Student: The target is thioredoxin from Bacillota: MLHLTAKNFDSEVMHESLPVVVMFYAVWCGKCAMMKPIAEEAEKKYKNRKKIKFCEVEIEESELLAAEYDTEIVPTFICFKNGRIVGTMRGIIDEEVFHERIQKIFRNS

The starting binder is an antibody Fv: VH: EVQLVQSGAEVKKPGSSVKVSCKASGGTFNNYAFSWVRQAPGQGLEWMGGIMTFYGVTNYAQKFQGRVTITADESTSTAYMELSSLRSEDTAVYYCARGLTRYLSGVLSWGQGTLVTVSS VL: NFMLTQPHSVSESPGKTVTISCTRSSGDIEDQFNYWYQQRPGSAPTTVIYRNDERPSGVPDRFSGSIDSSSNSASLTISGLKTEDEADYYCQSRDASTRNLVFGGGTKLTVL

Computed backbone of the complex, before any changes:
Amino acid sequence: MLHLTAKNFDSEVMHESLPVVVMFYAVWCGKCAMMKPIAEEAEKKYKNRKKIKFCEVEIEESELLAAEYDTEIVPTFICFKNGRIVGTMRGIIDEEVFHERIQKIFRNS
Amino acid sequence: EVQLVQSGAEVKKPGSSVKVSCKASGGTFNNYAFSWVRQAPGQGLEWMGGIMTFYGVTNYAQKFQGRVTITADESTSTAYMELSSLRSEDTAVYYCARGLTRYLSGVLSWGQGTLVTVSS
Amino acid sequence: NFMLTQPHSVSESPGKTVTISCTRSSGDIEDQFNYWYQQRPGSAPTTVIYRNDERPSGVPDRFSGSIDSSSNSASLTISGLKTEDEADYYCQSRDASTRNLVFGGGTKLTVL
């Protein structure tokens, strides 16, 4: 997944025409380690059909960015469309449920 | 109002251990990270370590690694710091410090301090 | 590890404005939050600025915080100085790689 900091978040997320999923995580977070492969497989699935951009933010590297999006619980996935938040997902999510929620969030926006 | 009330002053011999308690009131205990900060006489503030209570994740300054243990007890809303193998240079006021969020970032509320004197 | 460098002392007259600097030696000042603590003699520290520029409840609005990416520094500004502002002031940030909190050396503010 594309790694984001305060330096590239605006250009890569807020000005992106594709739907964007941003994973906020911490390197010490066991639940994040469990969800990261699921997010990476989702990135592959949505690369060519129903294109969705997948990005990551490490919350301790980017403290100010993490605070702006209220990511006190990790992992947090925030879904963006046209620079607007259209949905959020938090914690451990089964892979099939993760795909279902992504499709529902972007369909309903 | 948030209050952090620490255990009383202690006089210790070199080579012994000290355990300082910090009882927190106000808010939900596990919604906050706690730090321990010490100040030797006439010196500045020195971070020793902290705990993200929600995650049970501790972090220690390298200087104190192996000598300090930081724990928390949600049921009593109390954080603890234990420092072992005490030396005379460990004479300081020890502060409990509570952050704004679950993450170790900075301090919003300070305890009254606990003087620990290490003398032979 | 990085260092936070503060002037050892600053002084200014009552009613005037003082700015205390806090320069970060490595890593970008804008990537981590910066905090300011006031400590009067014989007392525990109190937080006067959190998350770069926010004030806790009860801290007067004459206290303000800012950051400057070009000088890689944080600043505490106190306007309308009062004799009660005479204290030691510490800045603090954190090291993202070690997750350590790092304090500046402190600045003694004298109100003449």

Where do they meet?

Tutor: At a site combining nonpolar W28, I59, I73 and V74 with acidic E60, E61, E63 and E72. The heavy chain mainly covers the nonpolar patch, while the light chain faces E60, E63 and K7. Binder residues carry H: or L:, target residues have no prefix, and numbering is sequential along each chain. All structures and binding effects here are computed, with nothing measured.

Student: Would H:Y55V bind any differently from the starting design?

Tutor: Yes, more weakly, the predictions say. In CDR-H2, H:Y55 rests against W28 and V74 and hydrogen-bonds to the backbone of E72 and V74. Valine keeps only the W28 contact, probably because it lacks the reach and the hydroxyl.

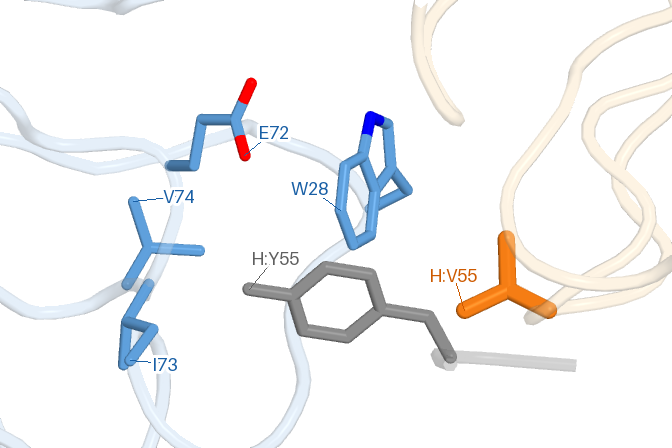
H:Y55V, with the old side chain gray, the new one orange, and target residues including W28, E72 and V74 blue. Each close-up shows one of several predicted models, with close polar atoms joined by dashes; the text follows the consensus of the predictions, so the two can differ.

Student: What does H:Y103F do to binding?

Tutor: Predicted binding holds steady, so the starting design stays. This CDR-H3 ring still meets W28, I59 and E72. Its hydrogen bonds to the T71 and E72 backbone disappear, suggesting that this hydroxyl is dispensable.

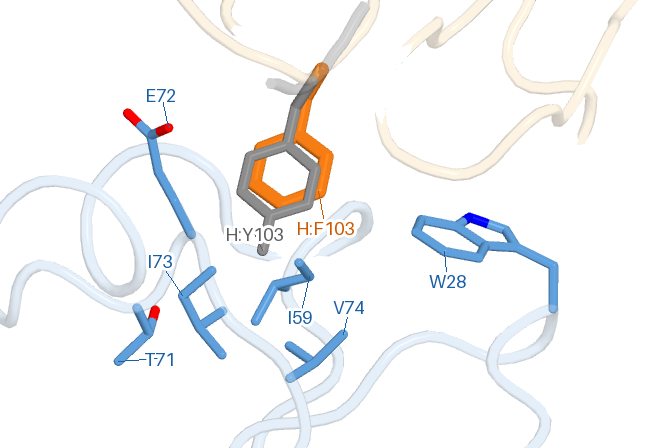
H:Y103F beside W28, I59, T71 and E72.

Student: Will the target be held less tightly after H:Y55N + L:R99S?

Tutor: Yes, far less tightly in the prediction, which yields no reliable pose. The pair removes the tyrosine ring and a CDR-L3 arginine that touches W28 and pairs with E60. Their effects cannot be separated.

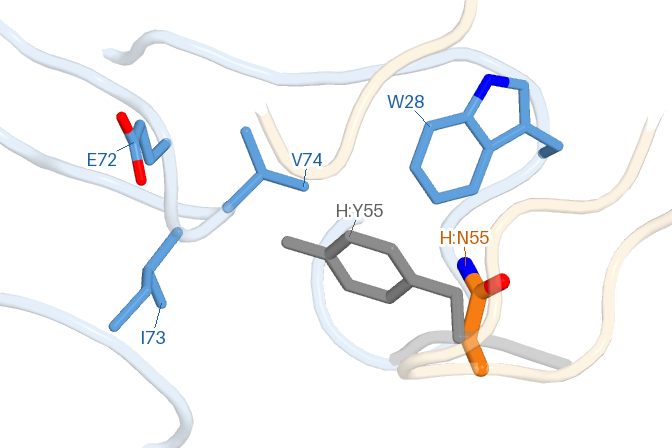
H:Y55N laid onto the earlier pose, near W28, E72 and V74.

Student: Would L:D31H + L:F33R change binding?

Tutor: Yes, it is predicted to be much weaker, with no dependable placement. Both original CDR-L1 residues bond to E63 through their backbones, and L:F33 lies against E63, L64 and A67. Arginine may suit that partly nonpolar helix face poorly, though histidine could contribute.

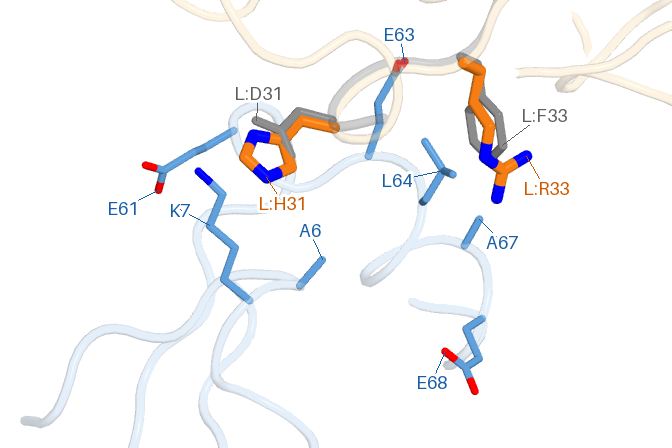
L:D31H + L:F33R overlaid on the earlier pose, near E63, L64 and A67.

Student: What is the effect of H:Y55I?

Tutor: It weakens modelled binding. Like valine, isoleucine touches W28 but loses V74 and both backbone hydrogen bonds, so being nonpolar seems insufficient here.

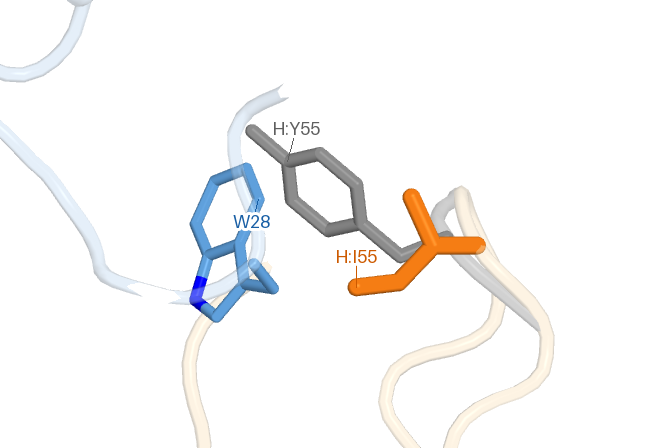
H:Y55I beside W28, with the old binder laid onto the new pose.

Student: Does H:Y55R loosen the hold?

Tutor: Yes, the predicted loss is large. No trustworthy pose shows new contacts, but a flexible, charged chain is plausibly a poor replacement for a ring against W28 and V74.

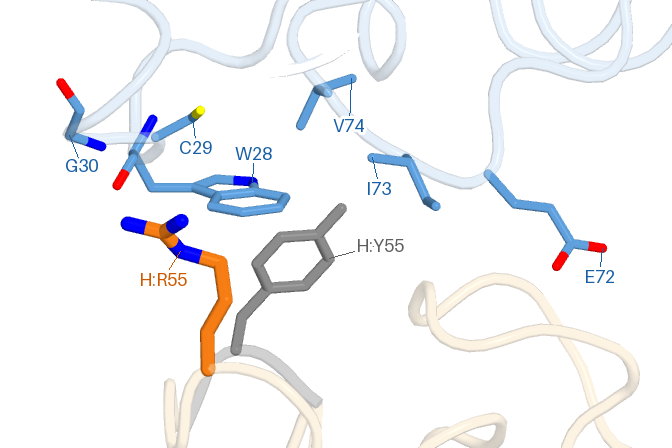
H:Y55R placed on the earlier pose, near W28, E72 and V74.

Student: Would L:D31A + L:F33P + L:R94K bind differently?

Tutor: No, essentially the same by prediction, and it is not kept. Alanine loses the E63 backbone bond, proline still touches E63 and L64, and lysine in CDR-L3 forms salt bridges with E60 and E63. Gains may offset losses.

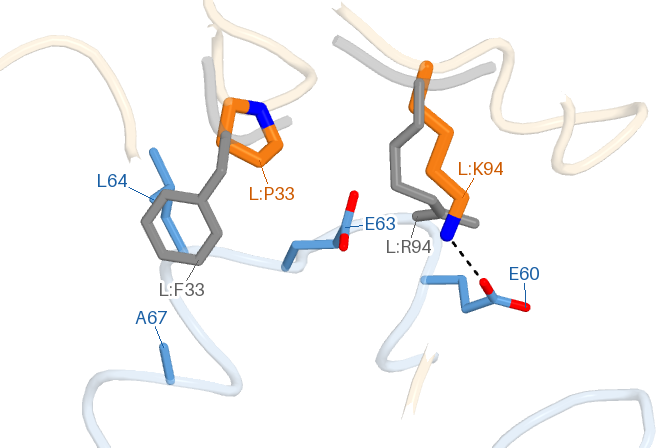
L:F33P + L:R94K with E60, E63, L64 and A67.

Student: What does H:M52L + L:E30D + L:R99L do?

Tutor: Nothing notable to computed binding, so the starting design remains. H:L52 preserves the W28 contact, and L:D30 only grazes L64, as before. L:L99 still touches E60 but gives up the salt bridge and W28, which appear expendable in this combination.

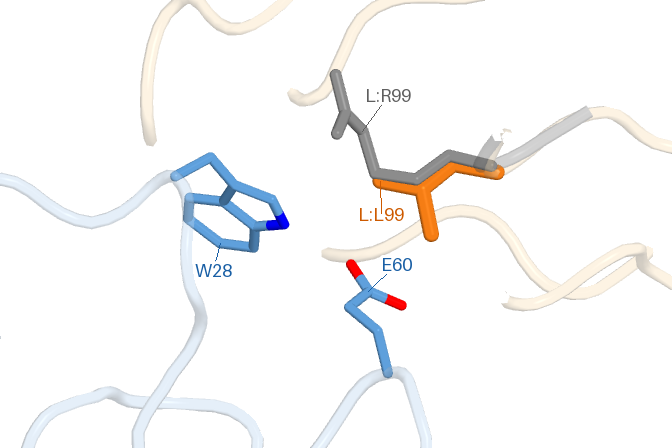
L:R99L beside W28 and E60.

Student: Will binding be looser after L:Q32N?

Tutor: No, it is predicted to be tighter, making this the best design so far. Glutamine bonds to the backbone of E60 and E61. The shorter asparagine keeps the E60 bond and both touches and hydrogen-bonds to E63, while neighbouring L:D31 gains bonds to the A6 and L64 backbone. CDR-L1 seems to fit more closely, although H:Y55 loses hold of V74.

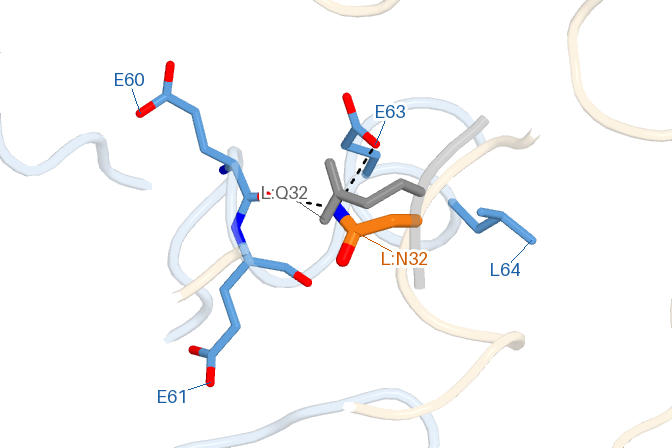
L:Q32N among E60, E61, E63 and L64.

Student: Would adding H:Y103K + H:L104H make a difference?

Tutor: Yes, modelled binding is far weaker. Lysine keeps I59 and bonds to T71 but loses the ring's contacts with W28 and E72. Position H:104 barely reaches E63 either way, so lost packing at H:103 is the likelier cause.

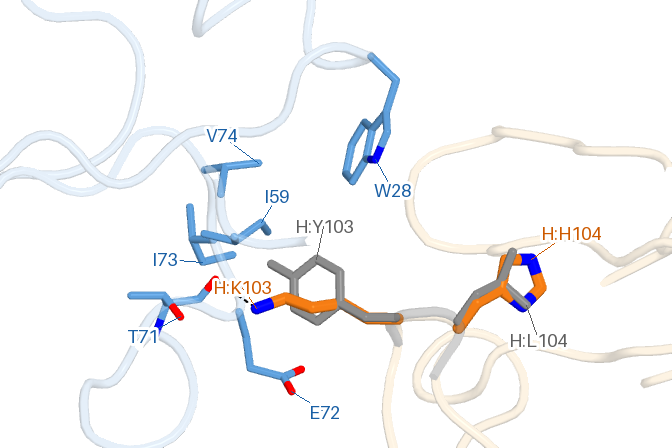
H:Y103K + H:L104H near W28, I59, T71 and E72.

Student: How does L:R94Y + L:R99E affect binding?

Tutor: It greatly weakens predicted binding, leaving no credible pose. Both arginines pair with E60, and L:R94 also with E63. Removing them while adding a negative charge probably causes repulsion.

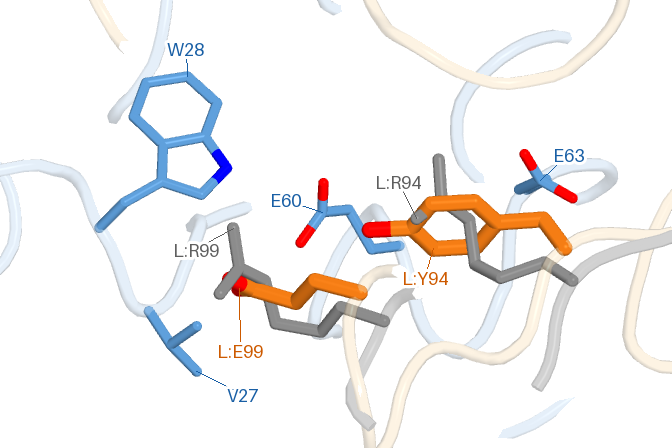
L:R94Y + L:R99E superimposed on the earlier pose, near W28, E60 and E63.

Student: Is the target held less tightly after H:R102K + L:D31L + L:R94L?

Tutor: No, more tightly by prediction, and all three carry forward. H:K102 forms a salt bridge with E72, which arginine hardly reaches. L:L31 trades the A6 bond for contact with T5. L:L94 lies against E60 and E63 without arginine's salt bridges, and L:R99 loses its bridge too. Added packing may compensate, but no single substitution can take the credit.

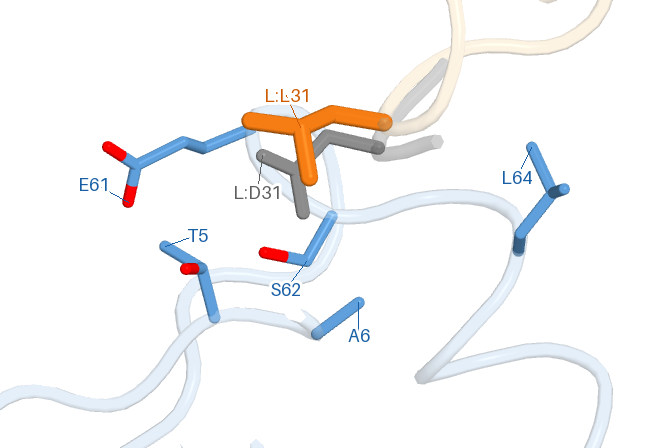
L:D31L beside T5, A6, E61 and L64.

Student: Would L:E30R + L:R99N differ from the best design so far?

Tutor: Yes, it is expected to bind more weakly. Position L:30 remains peripheral, while asparagine only brushes E60, where arginine packs. Elsewhere, the salt bridge from L:D28 to K7 and the bond from H:Y55 to E72 vanish, which may add to the loss.

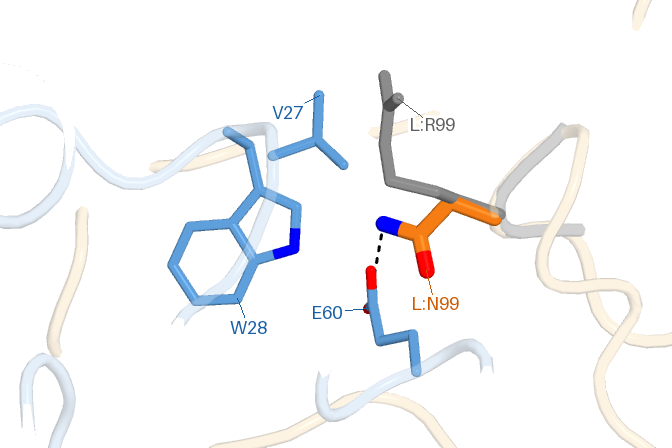
L:R99N near V27, W28 and E60.

Student: What does H:T53V + H:Y103L do to binding?

Tutor: It strengthens predicted binding, and both are kept. Position H:53 has no steady target contact before or after. Leucine retains W28, I59 and E72 without tyrosine's hydrogen bonds, while H:K102 gains a backbone bond to E72 and settles against E72 and I73. A smaller side chain may let CDR-H3 seat better, though valine could act indirectly.

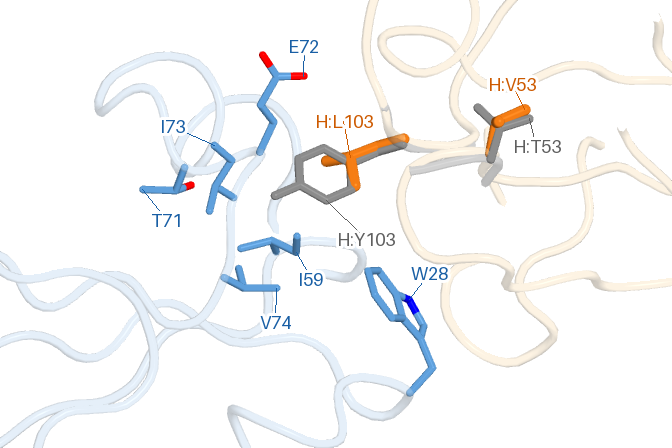
H:T53V + H:Y103L with W28, I59, E72 and I73.

Student: Will reverting with L:L31D weaken the hold?

Tutor: No, computed binding is about equal, and leucine stays. Both residues bond backbone to backbone with E63, and aspartate adds a similar bond to L64. The main chain seems to matter more than the side chain here.

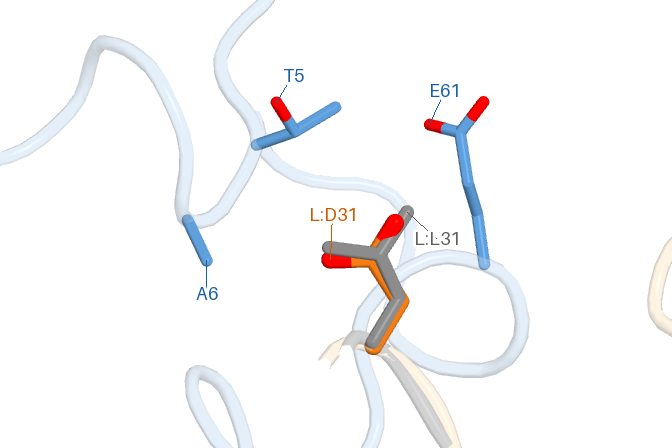
L:L31D beside T5, A6 and E61.

Student: Would H:Y55D + L:E30K + L:L31F alter binding?

Tutor: Yes, it is predicted to be far weaker, with no reliable pose. L:E30 barely meets the target and L:L31 binds through its backbone. Replacing H:Y55 with an acid near E72 is therefore the main suspect, though this step does not isolate it.

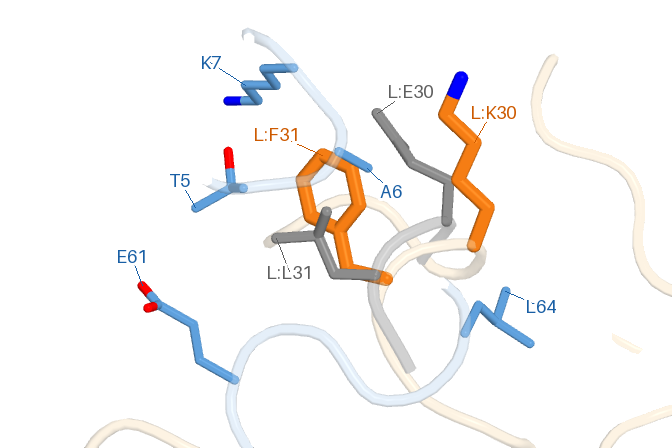
L:E30K + L:L31F laid onto the earlier pose, near T5, K7 and L64.

Student: What happens with H:K102H + L:N32H?

Tutor: Modelled binding weakens. H:H102 keeps I73 but loses the packing and backbone bond with E72. L:H32 preserves the bonds to E60 and E63 while its packing shifts from E63 to E61. Either change could be responsible.

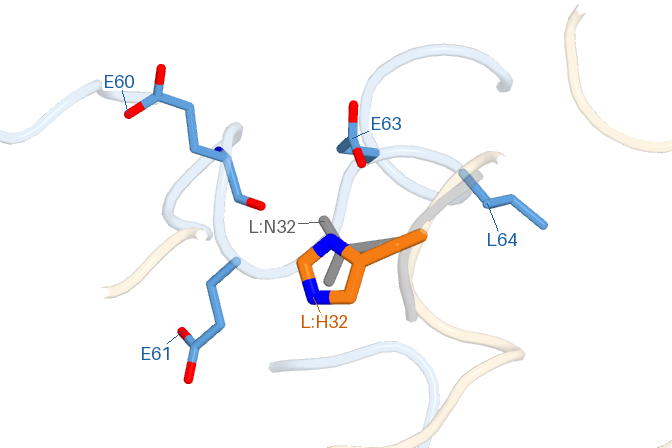
L:N32H among E60, E61, E63 and L64.

Student: Which design comes out best overall?

Tutor: The one carrying H:T53V + H:R102K + H:Y103L + L:D31L + L:Q32N + L:R94L, which has a confidently modelled interface and is predicted to bind far better than the start: VH: EVQLVQSGAEVKKPGSSVKVSCKASGGTFNNYAFSWVRQAPGQGLEWMGGIMVFYGVTNYAQKFQGRVTITADESTSTAYMELSSLRSEDTAVYYCARGLTKLLSGVLSWGQGTLVTVSS VL: NFMLTQPHSVSESPGKTVTISCTRSSGDIELNFNYWYQQRPGSAPTTVIYRNDERPSGVPDRFSGSIDSSSNSASLTISGLKTEDEADYYCQSLDASTRNLVFGGGTKLTVL

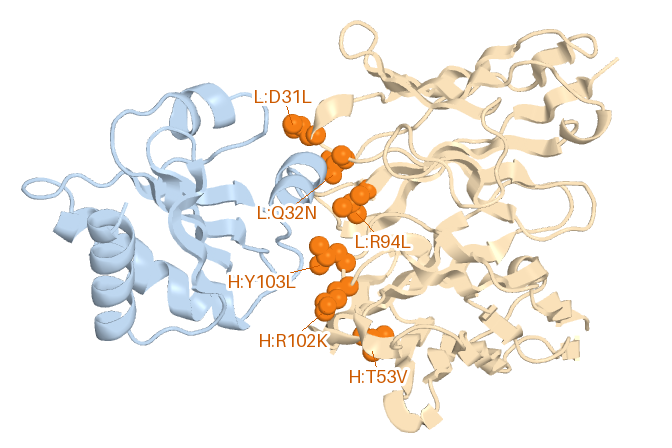
The whole final complex, with the target pale blue, the binder pale orange, and side chains that differ from the start as orange spheres.

Student: So what does this target want from a binder?

Tutor: The predictions favor nonpolar cover around W28, supplied by H:M52, H:Y55, H:V57 and H:L103. Tyrosine is preferred at H:55, where it combines packing with bonds to the target backbone, and every variant replacing it fares worse. H:103 seems to need a nonpolar side chain but no hydroxyl, and lysine beside it at H:102 suits E72 and I73.

Along the acidic stretch, they favor a short amide at L:32, bonding to E60 and E63. L:F33 covers the helix, L:L94 and L:R99 lie against E60, and L:D28 pairs with K7. Salt bridges to E60 appear optional, and L:31 accepts leucine or aspartate.

They argue against charge at H:55 and, less certainly because those substitutions come in combinations, against lysine at H:103, arginine at L:33, and acidic or small polar residues at L:99.